The binder covered a stretch of target surface where helices, strands and loops come together, with hydrophobic side chains through the middle and charged ones toward the edges. The target was a transcription elongation factor GreA/GreB C-terminal domain-containing protein from Bacteroidota, and the sequence used may be just one domain of it.

Target sequence: MEKLTLKKQLFEKAIQQQQTLVNDIQKRLSDLKESITSLEVGSFGGSDDARREEDVEDIQQEKIHLANAKAELNKLETLYQVLQIDSKVNVGSIVKTELFNFIFAINMPQIEANGERYMLVSEQAPVFKALEGKTLGEEAQINRHHYTIKEIF

The starting design was a helical minibinder of 88 residues: QSVEELLEEVEKLAAEDGDADEIMKEAYSLQKKFEDAEAKLEEAKKSGDKSEEEIEKLEDEVDFTEPKFAFMLQQDITTLKFEILRKR

Modelled complex:
């Protein structure tokens, strides 16, 4: 009960942070598109062609950033819909070690709950690959450092 | 990737972000803690008047401090990239 409540809070914070990124990229993309349409008559000659090509590249890049951010938000939301207490380290698990607390979901800035910091990393991270499938009290080694699972949920 | 390489990447991204003073303060504080732990170990090895148990404790402190520094630098990289995406 207490662990599942905490896990829900952490995922809700992660979702809110990722939603903010999505919103910021959407706003920036909207501003770029509006800027292009507001240049309807104001320029003459070849510098408009180069400027337009640069703006098209910026819009394309922002569309890629938006698609990626939305995909990661969807991953968080999917994990949130099926949250459970894990006994083995898997995608969606929260793992506490003597050095760091991890949320295995997506790469994003750390979040805090109950005075503790949680590092969000994806399943691509070496720490996840080293801990995947392990249970309470087991160790993993990354380079020269050992991590013992103190809590998992 | 070495802690030196990670710190260089943090510094590069912090310059691009333009508002990363707190991140840099934390990174340099952790660098100092790690370097202090390394210096204590090196001094103890040079002096030759420390027991094997005392050397092992200093080695353990380095082994604890280095991964803390490395993972915090990786977190700083993630945070700075996230903020750059939000600001672009």
């Amino acid at each position: 009960m207490e662990k599942l409540t905490l896990k829900k809070q952490l995922f809700e914070k992660a979702i809110q942070q990722q939603q903010t990124l999505v919103n910021d990229i959407q706003k920036r993309l909207s501003d770029l598109k509006e800027s292009i349409t507001s240049l309807e008559v104001g320029s003459f000659g070849g510098s408009d062609d180069a400027r337009r090509e640069e703006d098209v590249e910026d819009i394309q890049q922002e569309k890629i950033h938006l698609a990626n951010a939305k995909a990661e938000l969807n991953k968080l939301e999917t994990l949130y819909q099926v949250l459970q207490i894990d006994s083995k380290v898997n995608v969606g698990s929260i793992v506490k070690t003597e050095l760091f607390n991890f949320i295995f979901a997506i790469n994003m800035p750390q979040i805090e709950a109950n005075g503790e910091r949680y590092m969000l990393v994806s399943e691509q991270a070496p720490v996840f690959k080293a801990l995947e499938g392990k249970t309470l009290g087991e160790e993993a080694q990354i380079n020269r450092h050992h991590y013992t699972i103190k809590e998992i949920f | 990737q070495s802690v030196e390489e990670l710190l260089e990447e943090v510094e590069k991204l912090a310059a691009e972000d333009g508002d990363a003073d707190e991140i840099m303060k934390e990174a340099y504080s952790l660098q100092k803690k790690f370097e202090d732990a390394e210096a204590k170990l090196e001094e103890a090895k040079k002096s030759g008047d420390k027991s094997e148990e005392e050397i092992e404790k200093l080695e353990d402190e380095v082994d604890f401090t280095e991964p803390k520094f490395a993972f915090m630098l990786q977190q700083d990289i993630t945070t700075l990239k996230f903020e750059i995406l939000r600001k672009r």

The binder's third helix made most of the contacts. It ran from the target's Arg144 and His145, across a hydrophobic patch around Leu99, Phe100 and Phe102, past Pro109, and on to Leu21 and Arg28. Each mutant was compared with the parent, meaning the best design up to that point. All structures and effects described here came from computer models, and none was checked in the laboratory.

## Mutant 1: positions 68 and 82

Changing the binder's Lys68 to Ser and Phe82 to Arg was predicted to be very harmful. The mutant could not be placed reliably on the target, so the parent was kept.

Both residues lay in the third helix. Lys68 had only grazed the target's Phe100, whereas Phe82 had rested against its Gln17, Leu21 and Pro109. Putting a charge where a ring had covered leucine and proline seemed the likelier cause, though the substitutions were not tested separately.

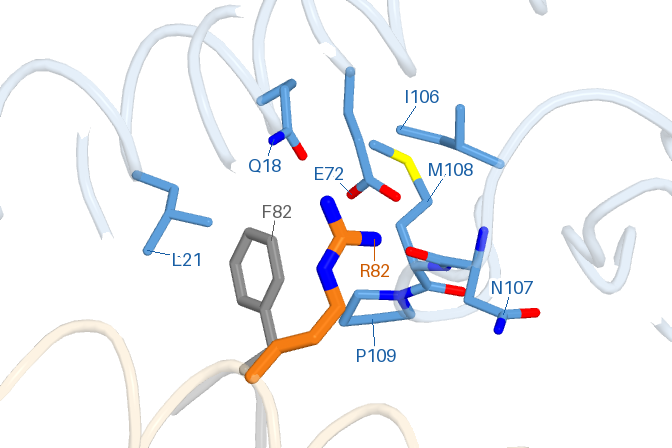
Phe82 to Arg, overlaid on the parent's pose near the target's Leu21 and Pro109, with the old side chain gray, the new one orange and target residues blue. Here and below, any dashes link polar atoms that lie close in one sampled model; only those that persist from model to model count as bonds in the text.

## Mutant 2: positions 68 and 88

Lys68 to Glu with Arg88 to Trp was predicted to be harmless but no improvement, and neither was retained.

Glu68 lay against the target's Leu99, and the binder's Phe71 picked up the target's Ile142. At the binder's tail, Trp88 leaned on the target's Arg28 as the arginine had, but without the backbone hydrogen bond. Either these differences mattered little or they cancelled out.

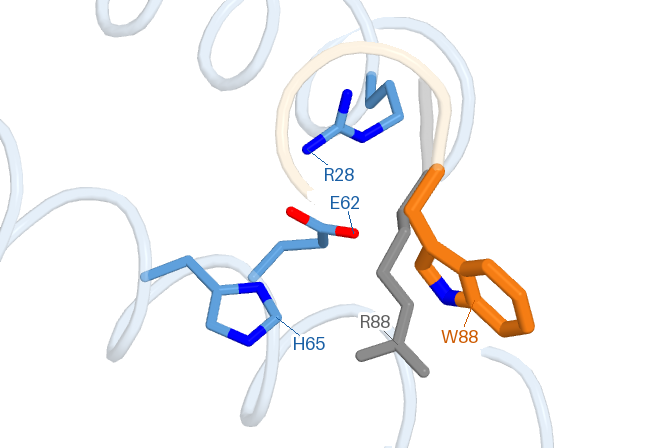
Arg88 to Trp, beside the target's Arg28, Glu62 and His65.

## Mutant 3: positions 71 and 82

With Phe71 to Asn and Phe82 to Arg, the design was expected to be a far weaker binder. No dependable complex emerged, and the mutant was dropped.

The binder's Phe71 had nestled among the target's aromatic Phe100, Phe102 and Tyr147, where a small polar amide would be a poor replacement. However, Arg82 had already appeared in a failed mutant, so Asn71 could not be blamed on this evidence alone.

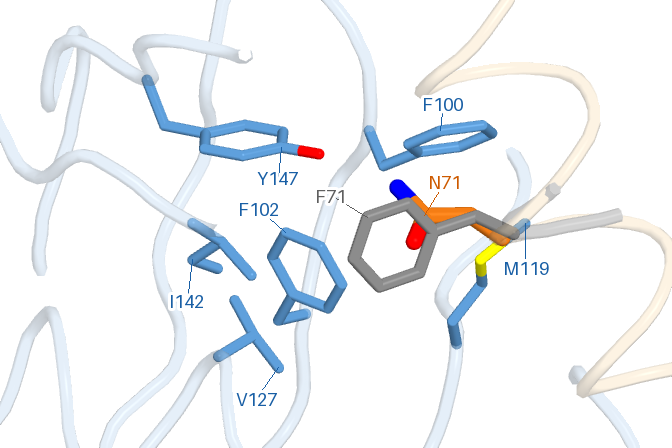
Phe71 to Asn, superimposed on the parent's pose among the target's Phe100, Phe102 and Tyr147.

## Mutant 4: positions 75 and 86

Gln75 to Met together with Arg86 to Asn was predicted to be severely damaging. The binding mode became uncertain, and the parent stayed.

Gln75, in the third helix, had touched the target's Pro109, Gln110 and Met119. Near the end of that helix, Arg86 had lain along the target's Thr20 and Leu21, formed a salt bridge with Asp24 and made a backbone hydrogen bond to Arg28. Short, neutral asparagine cannot form that salt bridge, and methionine lacks glutamine's polar tip. Either loss could have been responsible.

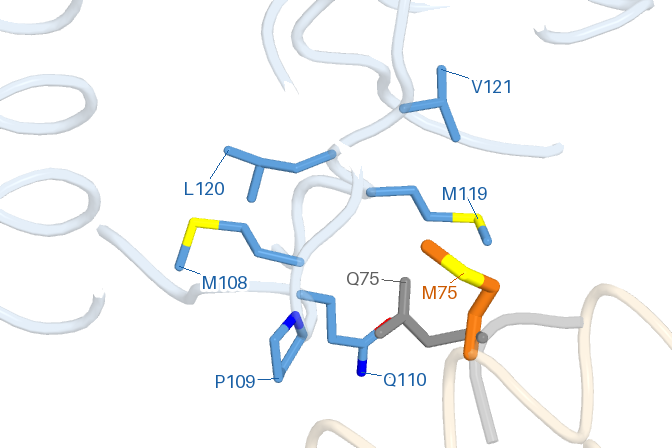
Gln75 to Met, near the target's Pro109, Gln110 and Met119.

## Mutant 5: positions 63 and 72

The mutant carrying Asp63 to Glu and Met72 to Tyr was far inferior by the score and was discarded.

Position 63 only brushed the target's His145 with either acid. Met72 had contacted both Phe100 and Met119 of the target, but Tyr72 kept only Phe100, and the binder shifted on the surface. A rigid ring may have fitted poorly where flexible methionine could adapt.

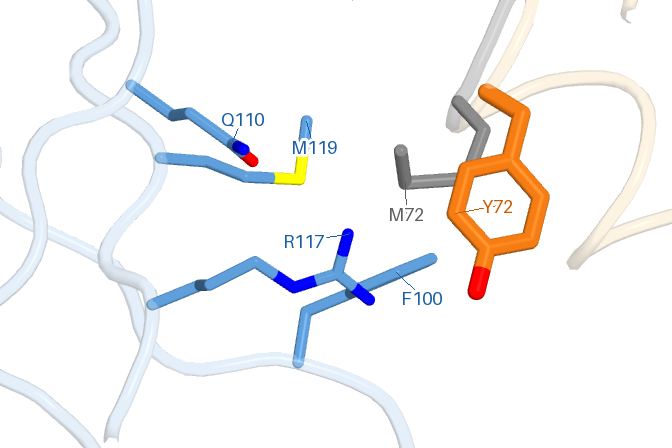
Met72 to Tyr, with the target's Phe100 and Met119 nearby.

## Mutant 6: positions 71 and 88

Phe71 to Tyr, combined with Arg88 to Trp, was predicted to be highly harmful. The model found no convincing placement, and the parent was unchanged.

Because Trp88 had been tolerated in mutant 2, suspicion fell on Tyr71. Tyrosine adds only a hydroxyl, but among the target's Phe100, Phe102 and Tyr147 that group may have lacked room or a hydrogen-bonding partner.

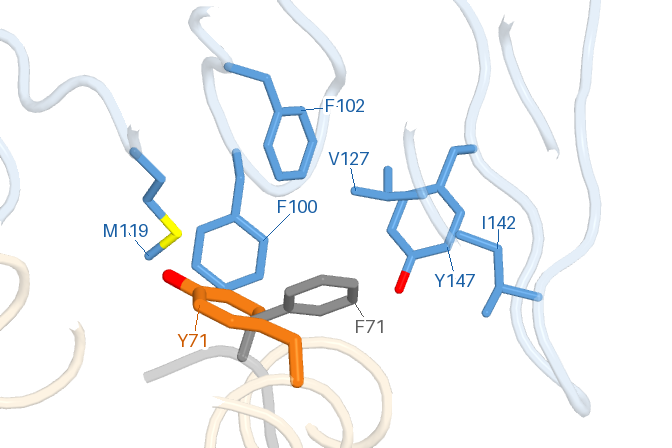
Phe71 to Tyr, laid onto the parent's pose beside the target's Phe100, Phe102 and Tyr147.

## Mutant 7: positions 17 and 82

Substituting the binder's Asp17 to Val and Phe82 to Trp was predicted to be tolerated, with no gain to justify replacing the parent.

Position 17, in the first helix, had no lasting contact with the target before or after. Trp82 covered the target's Gln17, Leu21 and Pro109 just as phenylalanine had. This site apparently had room for a larger ring but did not reward it.

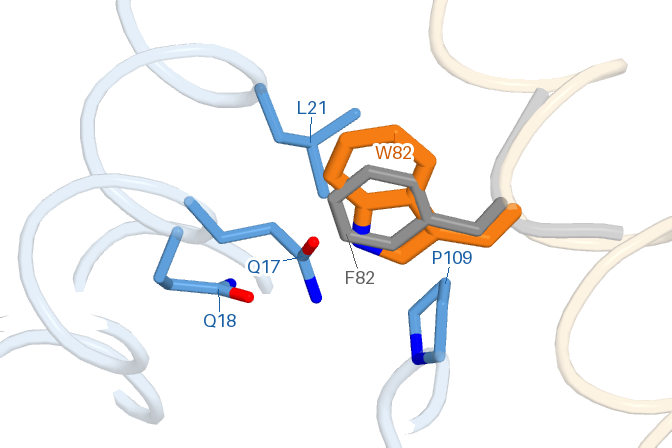
Trp in place of Phe82, facing the target's Gln17, Leu21 and Pro109.

## Mutant 8: positions 67 and 75

Pro67 to Phe with Gln75 to Asn was predicted to be advantageous, and this mutant became the parent.

Pro67 had touched the target's Leu99 and His145. Phe67 kept Leu99 and reached Ile142 and Tyr147 instead of His145, plausibly burying more hydrophobic surface. Removing a proline may also have steadied the third helix. Asn75 exchanged glutamine's packing for a hydrogen bond to the target's Gln110, and farther along, the binder's Leu85 gained contact with the target's Leu21 and Ile25. The benefit could not be divided between the substitutions.

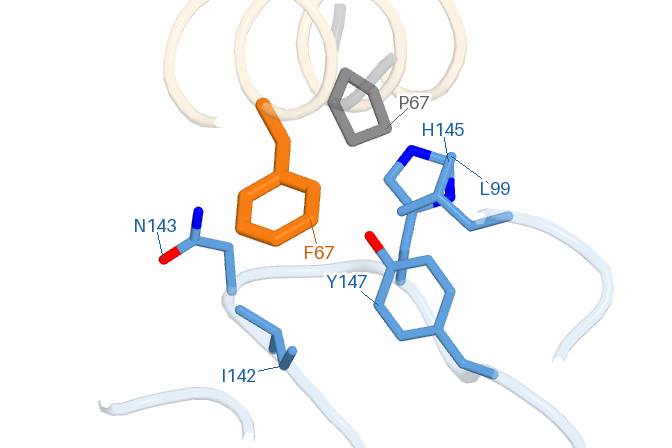
Pro67 to Phe, next to the target's Leu99, Ile142, His145 and Tyr147.

## Mutant 9: positions 79 and 85

Thr79 to Asp plus Leu85 to Ala gave what was expected to be a much weaker binder. It had no well-defined position on the target and was rejected.

Thr79 had sat against the target's Pro109, a nonpolar neighbor with little to offer a carboxylate. Leu85 had packed against the target's Leu21, Ile25 and His65 while its backbone bonded to Arg28. Alanine would be too short for much of that packing, so both changes could have contributed.

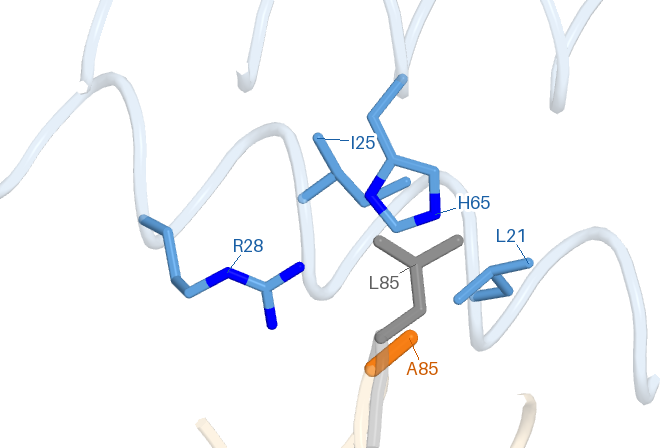
Leu85 to Ala, opposite the target's Leu21, Ile25, Arg28 and His65.

## Mutant 10: positions 56 and 67

By the score, Glu56 to Asp with Phe67 to Trp was neither superior nor inferior, so the parent remained.

Glu56, early in the third helix, had no stable partner, whereas Asp56 formed a salt bridge with the target's Arg144. Trp67 kept the target's Ile142 and Tyr147 but traded Leu99 for Phe100. Exposed salt bridges often add little, although this one might have offset a cost from the bulkier ring.

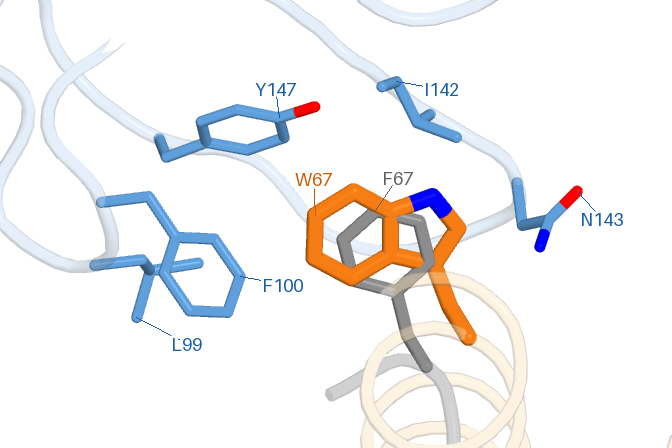
Phe67 to Trp, among the target's Leu99, Phe100, Ile142 and Tyr147.

## Mutant 11: positions 60 and 71

Asp60 to Pro and Phe71 to Leu were together predicted to be helpful, and both were carried forward in a new parent.

Asp60 had made a backbone hydrogen bond to the target's His145. Pro60 instead packed against Arg144 and His145. Nearby, the binder's Glu59 settled against Arg144, and its Asp63 gained contact with the target's Asn143 and a hydrogen bond to the Arg144 backbone.

In the parent, Phe71 had touched the target's Phe100, Phe102, Met119 and Val121. Leu71 kept both phenylalanines and met Val127, suggesting that this site needed hydrophobicity more than a ring. There were losses too: the binder's Met72 left the target's Met119, Thr78 lost a hydrogen bond to Asn107, and Leu85 left Leu21. The gains around Arg144 may have outweighed these, but neither substitution was tested alone.

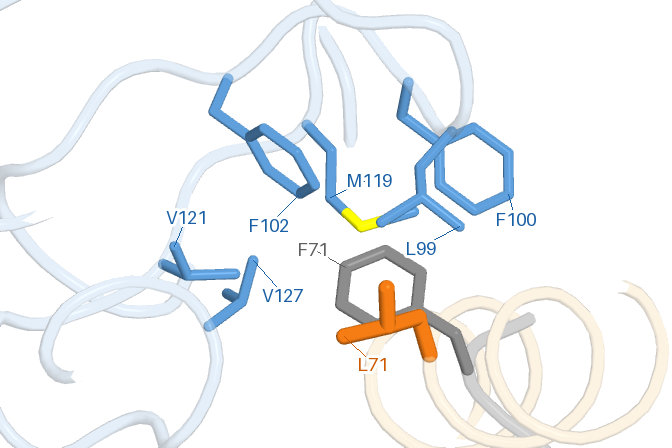
Phe71 to Leu, surrounded by the target's Phe100, Phe102, Met119, Val121 and Val127.

## Mutant 12: positions 24 and 63

The binder's Met24 to Leu and Asp63 to Asn were predicted to be damaging as a pair and were not kept.

Position 24, in the second helix, made no persistent target contact with either side chain. Asp63 had packed against the target's Asn143 and Arg144, holding the latter by a salt bridge and a hydrogen bond to its backbone. Neutral Asn63 hardly reached either residue. The binder's Glu59 and Pro60 also lost their packing on this loop, which suggested that the negative charge had helped hold the region together.

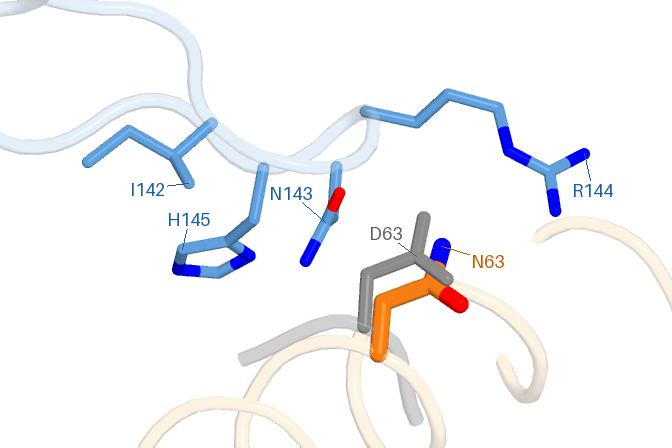
Asp63 to Asn, alongside the target's Asn143, Arg144 and His145.

## Mutant 13: positions 82 and 88

Phe82 to Tyr with Arg88 to Asn was expected to bind about as strongly as the parent, which therefore stayed.

Tyr82 preserved the packing on the target's Gln17, Leu21 and Pro109 and added a hydrogen bond to the Gln17 backbone. Asn88 replaced packing on the target's Arg28 with a backbone hydrogen bond. The new bonds brought no net benefit, perhaps because these groups could bond to water just as well.

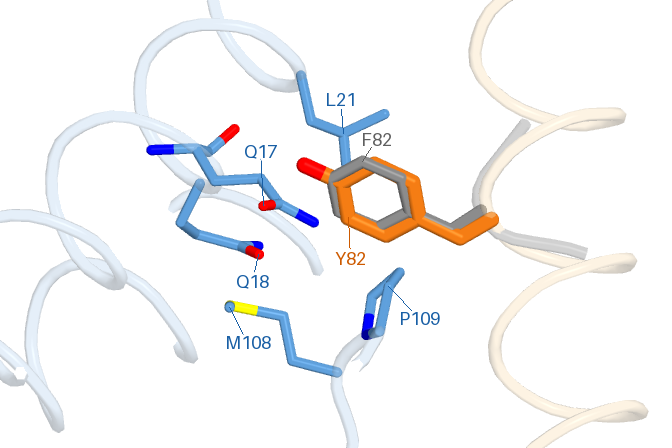
Phe82 to Tyr, close to the target's Gln17, Leu21 and Pro109.

## Mutant 14: positions 64 and 85

Phe64 to Leu and Leu85 to Ala made a mutant that was inferior by the score, and it was set aside.

Leu64, in the third helix, still touched the target's Leu99 and His145 but no longer reached Glu98. Ala85 kept the backbone hydrogen bond to the target's Arg28 and lost the packing on His65. The binder's Asn75 also lost a hydrogen bond to the backbone of the target's Met108. Both smaller side chains probably left less surface buried, and Ala85 had now featured in two unfavorable mutants.

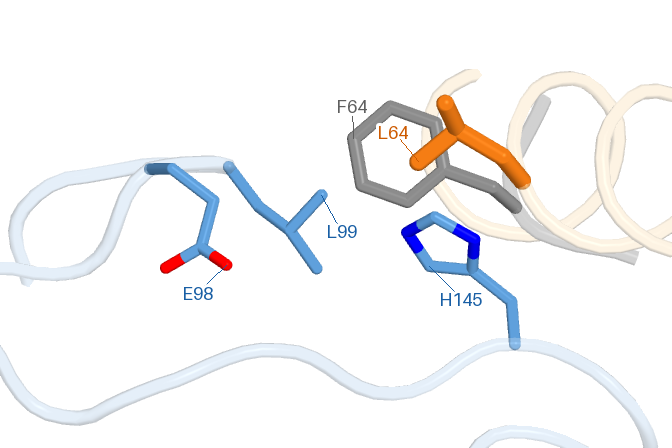
Phe64 to Leu, by the target's Glu98, Leu99 and His145.

## Mutant 15: positions 51 and 67

Ser51 to Asp with Phe67 to Trp was predicted to be harmful, leaving the parent in place.

Position 51, in a binder loop, had no regular target contact in either form. Phe67 had packed against the target's Leu99, Val127 and Ile142, while Trp67 lay against Phe100, Ile142 and Tyr147. The binder's Leu71 moved from the target's Val127 to Met119, Pro60 lost His145, and Glu26 lost its salt bridge with Arg117. Tryptophan had been tolerated in mutant 10, but with a different parent and partner substitution. Here its bulk may have disturbed the packing around Leu71.

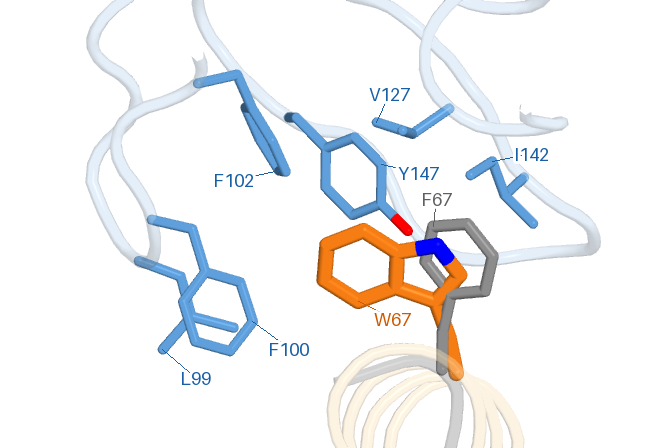
Phe67 to Trp, with the target's Leu99, Phe100, Val127, Ile142 and Tyr147 around it.

## The best design and the target's preferences

Mutant 11 was the best overall, carrying Asp60 to Pro, Pro67 to Phe, Phe71 to Leu and Gln75 to Asn. It was far superior to the starting design by the score, and its interface was modelled with confidence.

Final sequence: QSVEELLEEVEKLAAEDGDADEIMKEAYSLQKKFEDAEAKLEEAKKSGDKSEEEIEKLEPEVDFTEFKFALMLQNDITTLKFEILRKR

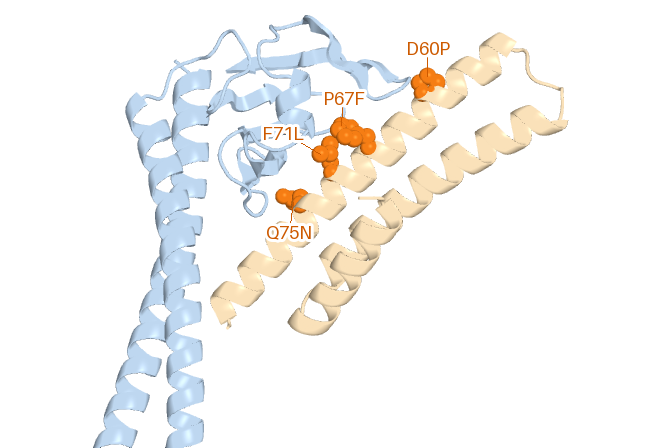
The final complex, with the target pale blue, the binder pale orange and the side chains that differ from the start as orange spheres.

The predictions favored a third helix with a hydrophobic center: Phe64, Phe67, Leu71 and Met72 over the target's patch around Leu99, Phe100, Phe102, Val127 and Ile142. Farther along, they favored Asn75 bonding to the target's Met108 and Gln110, Thr79 on Pro109, an aromatic residue at 82 over Leu21 and Pro109, and Leu85 against His65. Complementary charges flanked this core. The binder's Glu59 and Asp63 met the target's Arg144, with Pro60 packed alongside, while Glu26 met Arg117 and Arg86 met Asp24. Position 88 accepted varied side chains.

Because substitutions came in pairs, the warnings were inferences. The predictions disfavored polar groups at binder position 71, charges at 79 and 82, loss of charge at 63 or 86, and smaller side chains at 64 and 85. They also argued against extra bulk at 72 and, in the final design, anything larger than phenylalanine at 67.